Reading a minibinder interface on an MGS-like domain

The binder covers a surface made of two helices, the loop between them and the first few residues of the target chain. This surface belongs to the MGS-like domain of the chloroplastic, arginine-specific carbamoyl phosphate synthase large chain from Arabidopsis thaliana. All structures and binding effects described here are computed, not measured.

Target sequence: QKLPLSGTVFLSLNDMTKPHLEKIAVSFLELGFKIVATSGTAHFLELKGIPVERVLKLHEGRPHAADMVANGQIHLMLITSSGDALDQKDGRQLRQMALAYKVPVITTVAGALATAEGIKSLKSSAIKMTALQDFFEVKNVS

Starting binder, 93 residues: RNLMALFALYLALGAFDAQWSFVDHEDNDEIFRVEYFGLDENGEILVYTLVYDKKTGDATASVRYEDSDEPRPASLDDPDVKEHAEGIRVVAQ

Each mutant is made from the current lead, initially the starting binder, and compared with it. Edits always refer to binder residues.

1. Is there any binding benefit from A5T? Prediction: no benefit and no harm. Ala5, in the binder's first helix, only grazes the target's Ala114, Glu117 and Gly118. Threonine does the same, its extra methyl and hydroxyl finding no firm partner, and alanine stays.

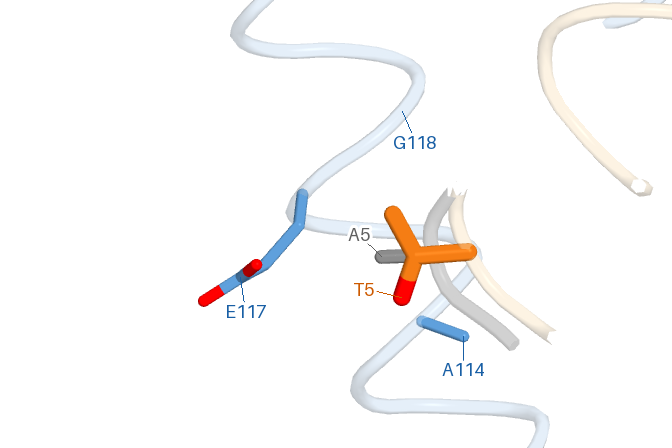
A5T is shown with the old side chain in gray, the new one in orange and target Ala114, Glu117 and Gly118 in blue. Throughout, dashed lines are the polar contacts of just the one model drawn; the description keeps to bonds found in a majority of the models.

2. Should the V90W mutant be considered a downgrade from the current lead? Prediction: no, essentially a lateral move. Val90, in the binder's second helix, brushes target Lys139, whereas tryptophan rests against target Phe135. This aromatic contact lies outside the main site and seems to add little, so it is not kept.

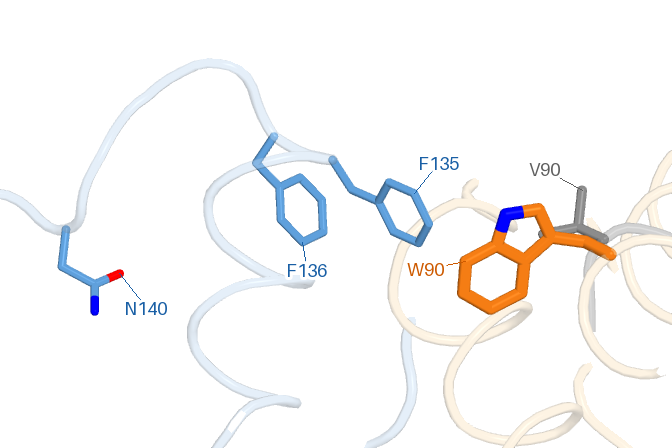
V90W is shown with target Phe135, Phe136 and Asn140.

3. Would the L39E mutant bind better or worse than the current lead? Prediction: worse. From the binder's second strand, Leu39 lies against target Leu99 and Ala100, while glutamate keeps only Leu99. Losing packing and placing a charge beside nonpolar groups probably both carry a cost.

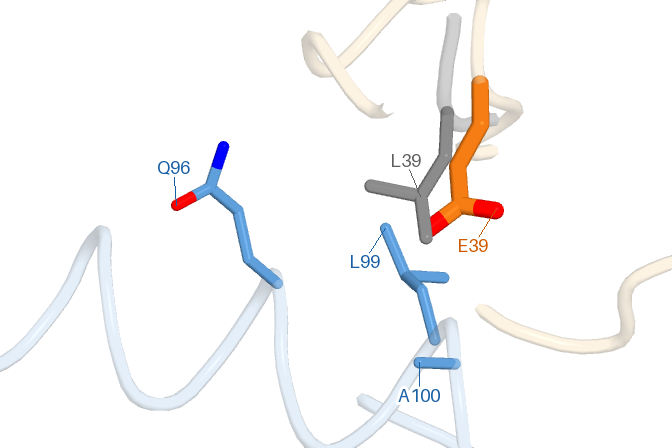
L39E is shown with target Gln96, Leu99 and Ala100.

4. Is binding impaired by V23Q? Prediction: no, it is preserved. Val23, in the binder's first strand, hydrogen-bonds to target Thr107 through its backbone. Glutamine offers the same backbone and keeps the bond, which may explain the indifference. The current lead stands.

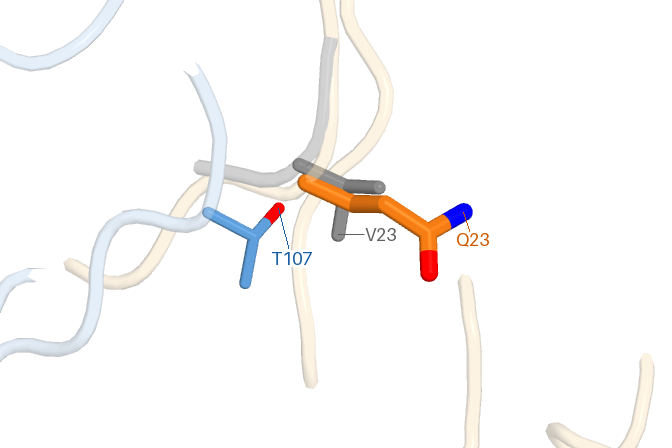
V23Q is shown with target Thr107.

5. Is A8S bad news for binding? Prediction: no, the news is neutral. Ala8, in the binder's first helix, has no consistent contact with the target. Serine is hardly larger and just reaches target Leu3, apparently too lightly to matter, so it is not adopted.

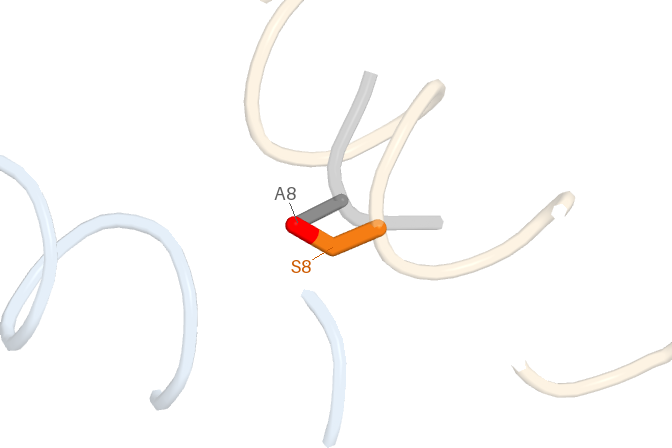
A8S is shown with no target residue near enough to be drawn.

6. For binding, is the A8I mutant an improvement or a regression? Prediction: an improvement. Where alanine falls short, isoleucine nestles against target Leu3, Ala114 and Thr115, and binder Trp20 also gains contact with target Lys2. Given the serine result, the likely explanation is that a larger nonpolar side chain fills space that small ones leave empty. A8I joins the current lead.

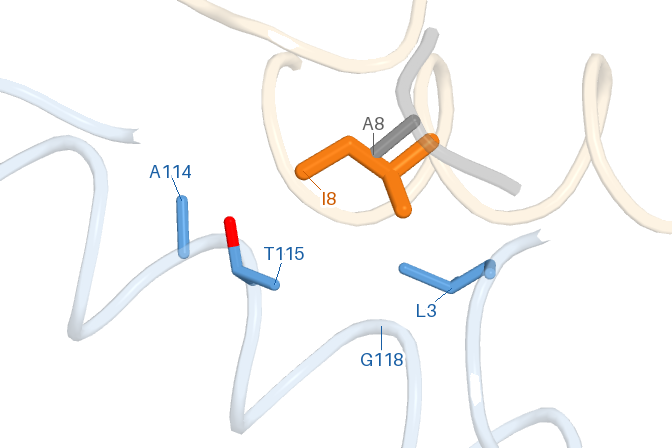
A8I is shown with target Leu3, Ala114, Thr115 and Gly118.

7. Does I45F bring any binding benefit? Prediction: none, it is a liability. Ile45, in the binder's third strand, sits against target Gln96 and Leu99, and phenylalanine reaches Arg95 as well. However, binder Phe37 loses contact with target Leu99, and binder Gly43 loses its backbone hydrogen bond to target Gln96. The bulky ring seems to fit at its neighbors' expense.

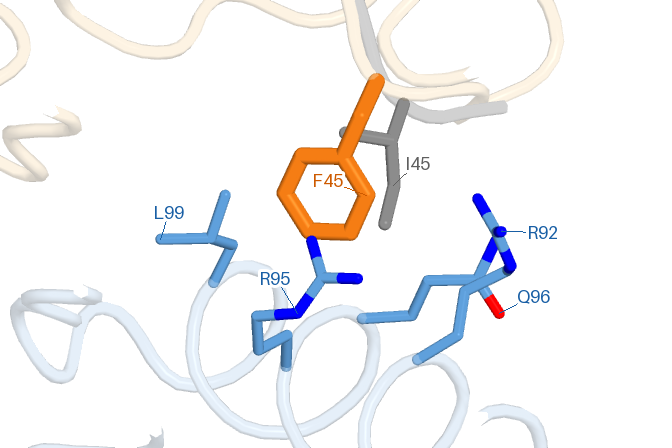
I45F is shown with target Arg92, Arg95, Gln96 and Leu99.

8. Does the F37Y mutant count as a downgrade? Prediction: no, it is a sideways step. In the binder's second strand, either ring lies against target Arg95, Leu99 and Thr107. Tyrosine adds a hydrogen bond to that arginine, and binder Glu44 gains a salt bridge with target Arg92. These polar contacts may only repay the cost of displacing water, and phenylalanine stays.

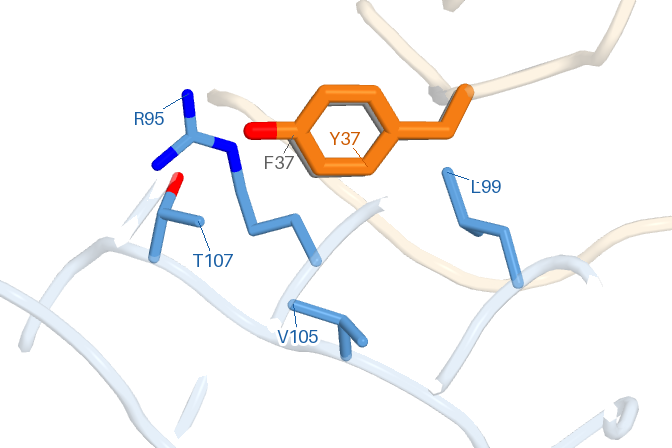
F37Y is shown with target Arg95, Leu99, Val105 and Thr107.

9. Would the S21L mutant bind better or worse than the current lead? Prediction: far worse. Ser21, in a binder loop, hydrogen-bonds to target Gln1 and to the backbone of target Val105. Leucine trades these bonds for packing against target Leu99, Pro104 and Val105, while binder Phe22 gains a backbone hydrogen bond to target Thr107. The new contacts apparently cannot replace a well-placed hydroxyl.

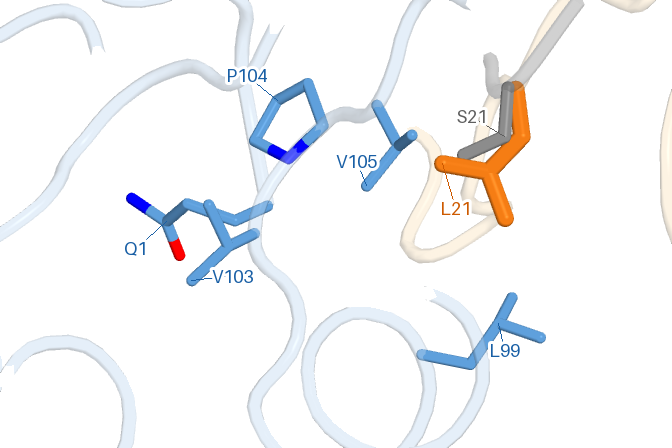
S21L is shown with target Gln1, Leu99, Pro104 and Val105.

10. Is binding impaired by E66Y? Prediction: yes, severely. Glu66, in another binder loop, forms a salt bridge with target Arg95. The mutant cannot be placed reliably on the target, so the tyrosine's contacts are unknown. Loss of the charge pair is a plausible cause.

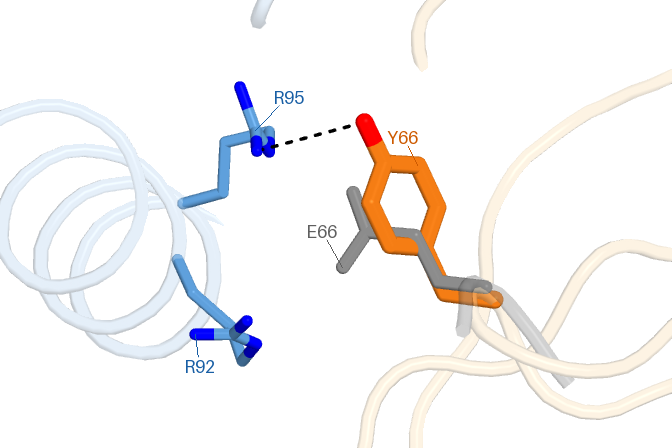
E66Y is shown with target Arg92 and Arg95.

11. Is W20L bad news for binding? Prediction: no, it is good news, as modelled binding rises. Trp20, in the binder loop beside Ser21, leans on target Gln1, Lys2, Leu3 and Pro104. Leucine keeps the first three and the backbone hydrogen bond to Gln1. The contacts do not explain the gain, though a smaller side chain may sit more easily here. W20L is carried forward with A8I.

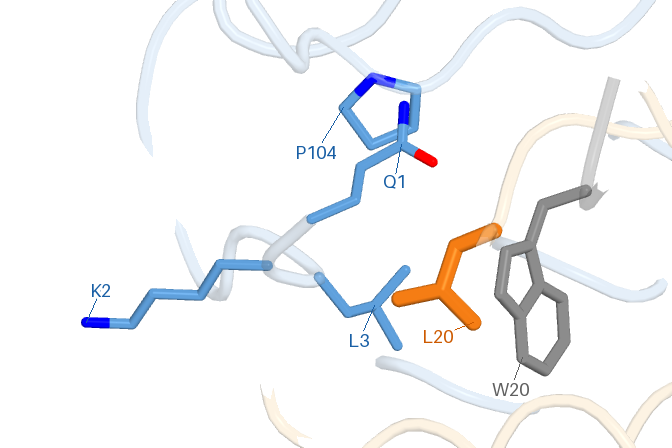
W20L is shown with target Gln1, Lys2, Leu3 and Pro104.

12. Is the S21A mutant an improvement or a regression? Prediction: a large regression. Without the hydroxyl, the hydrogen bonds to target Gln1 and Val105 vanish, and alanine merely skims target Leu99 and Val105. Binder Gln19 and Leu20 also let go of target Gln1, bonding instead to the target backbone at Leu99 and Val105, respectively. Since alanine is small, crowding alone is unlikely to explain this position's sensitivity.

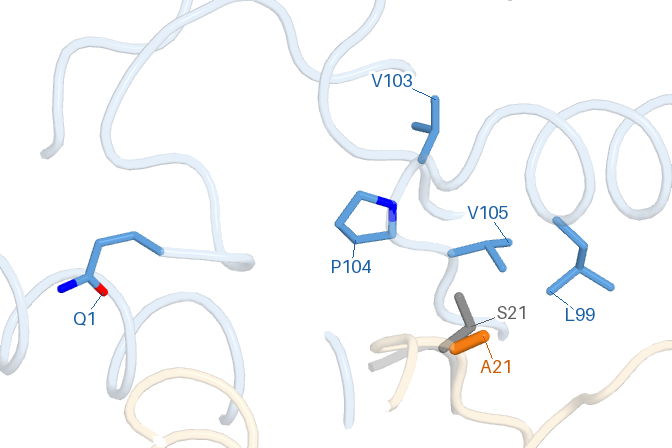
S21A is shown with target Gln1, Leu99 and Val105.

13. Is any binding gained from F37E? Prediction: none, the edit does harm. Binder Phe37 covers target Arg95, Leu99 and Thr107. Glutamate instead hydrogen-bonds to Thr107 and touches target Thr108, with the binder docked differently. As tyrosine is tolerated, the site probably favors the broad face of an aromatic ring.

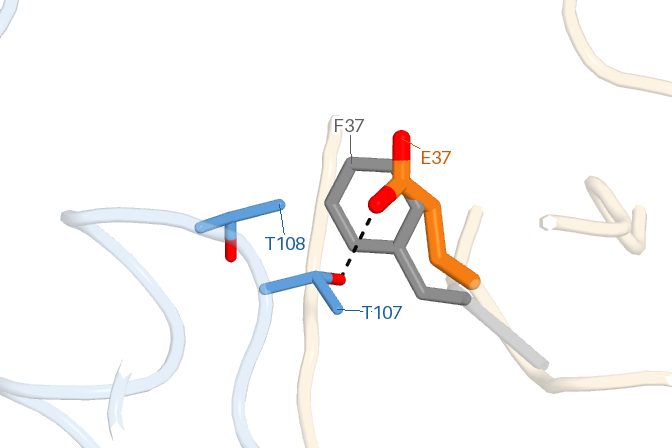
F37E is shown with target Thr107 and Thr108, the old binder overlaid on the new pose.

14. Should the I45V mutant be considered a downgrade? Prediction: no, it is about level. Binder Ile45 here contacts target Arg95, Gln96 and Leu99, and the shorter valine retains the last two. This position seems to accept trimming more readily than the bulk of phenylalanine. Isoleucine stays.

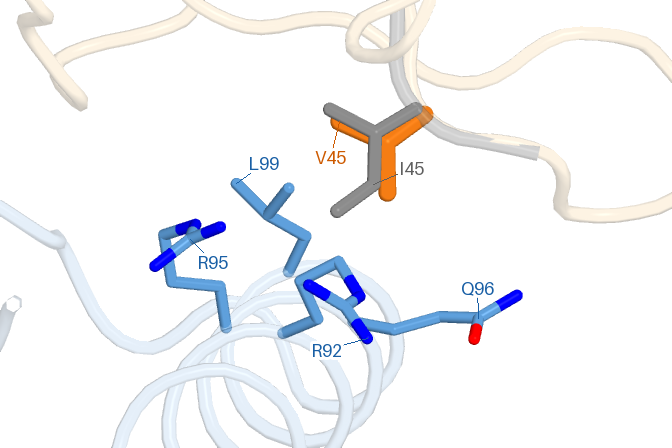
I45V is shown with target Arg92, Arg95, Gln96 and Leu99.

15. Would the S21Q mutant bind better or worse than the current lead? Prediction: much worse. Glutamine lies against target Leu99 and Val105 and hydrogen-bonds to the backbone of target Val103, but lacks serine's bonds to Gln1 and Val105. Binder Gln19 and Leu20 lose their hold on target Gln1, although binder Leu13 gains contact with target Phe136. Polarity alone appears insufficient without serine's short reach.

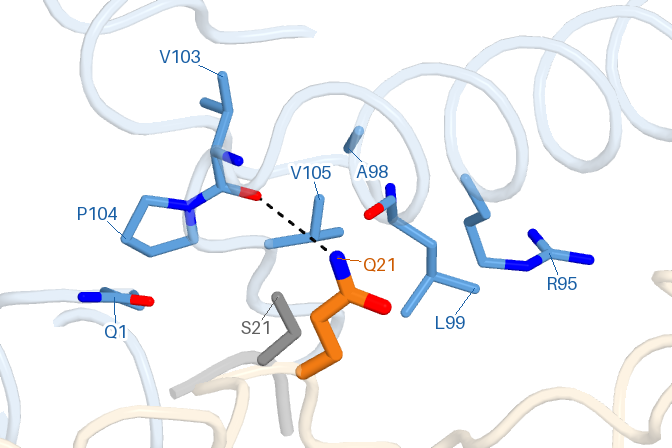
S21Q is shown with target Gln1, Leu99, Val103 and Val105.

16. Does F22L impair binding? Prediction: yes, it does. Phe22, in the same binder loop, pairs its backbone with those of target Val105 and Thr107 and rests its ring on target Ile106. Leucine preserves the hydrogen bonds but loses the packing, suggesting that the ring makes its own contribution.

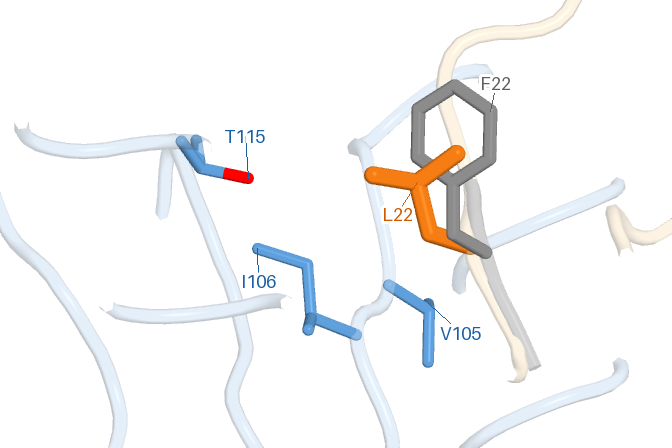
F22L is shown with target Val105, Ile106 and Thr115.

17. Does V23G spell trouble for binding? Prediction: no, binding is expected to rise. Glycine loses valine's backbone hydrogen bond to target Thr107 and only brushes Thr107 and Thr108. Binder Asp24 and Phe37 also lose packing against target Thr108 and Arg95, respectively. Meanwhile, binder Asn2 gains packing and a hydrogen bond with target Glu117. Glycine's flexibility may let the binder settle differently, but these mixed changes give no clear explanation. V23G joins the current lead.

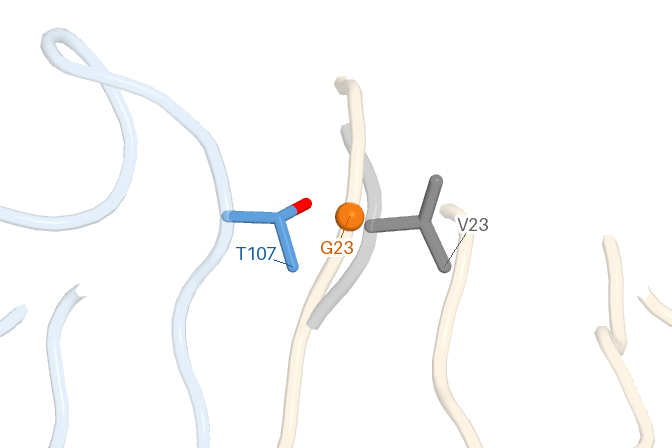
V23G is shown with target Thr107.

18. Is the D24E mutant an improvement or a regression? Prediction: neither, it performs on par. Asp24, in the binder's first strand, scarcely meets target Thr108. The longer glutamate rests against it with the same charge, apparently too small a change to matter, and is not kept.

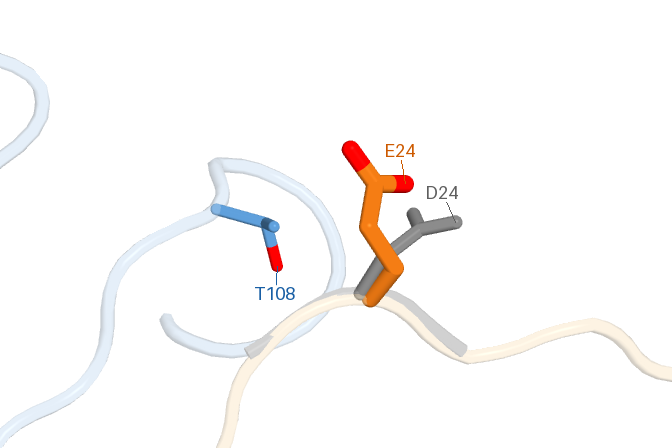
D24E is shown with target Thr108.

The best design overall combines A8I, W20L and V23G. It is predicted to bind far better than the starting binder, and its interface is modelled with confidence.

Final sequence: RNLMALFILYLALGAFDAQLSFGDHEDNDEIFRVEYFGLDENGEILVYTLVYDKKTGDATASVRYEDSDEPRPASLDDPDVKEHAEGIRVVAQ

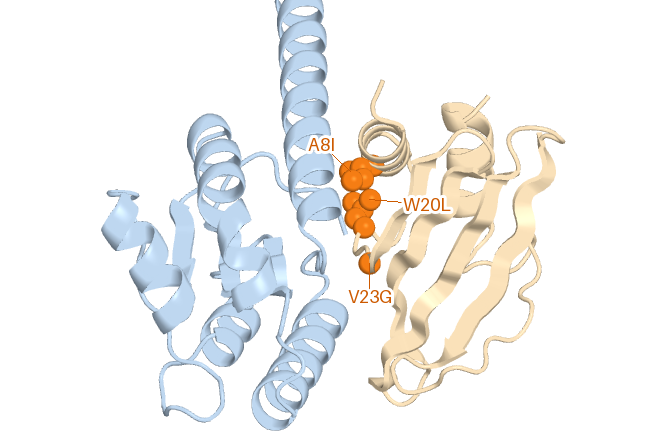
The whole final complex is shown with the target in pale blue, the binder in pale orange and the side chains that differ from the start as orange spheres.

Along the target loop from Val105 to Thr107, the predictions favor serine at binder position 21 to bond with the target backbone, and phenylalanine at 22 to cover target Ile106. On either side, they prefer leucine to tryptophan at 20 and glycine to valine at 23. At binder position 8, they favor a nonpolar side chain such as isoleucine, large enough to reach target Leu3, Ala114 and Thr115.

Around target Leu99, the predictions favor an aromatic ring at binder position 37, leucine at 39 and isoleucine or valine at 45, with binder Glu66 pairing with target Arg95. They argue against replacing binder Ser21, giving up that salt bridge, removing the ring at 22, placing a negative charge at 37 or 39, or adding a bulky ring at 45.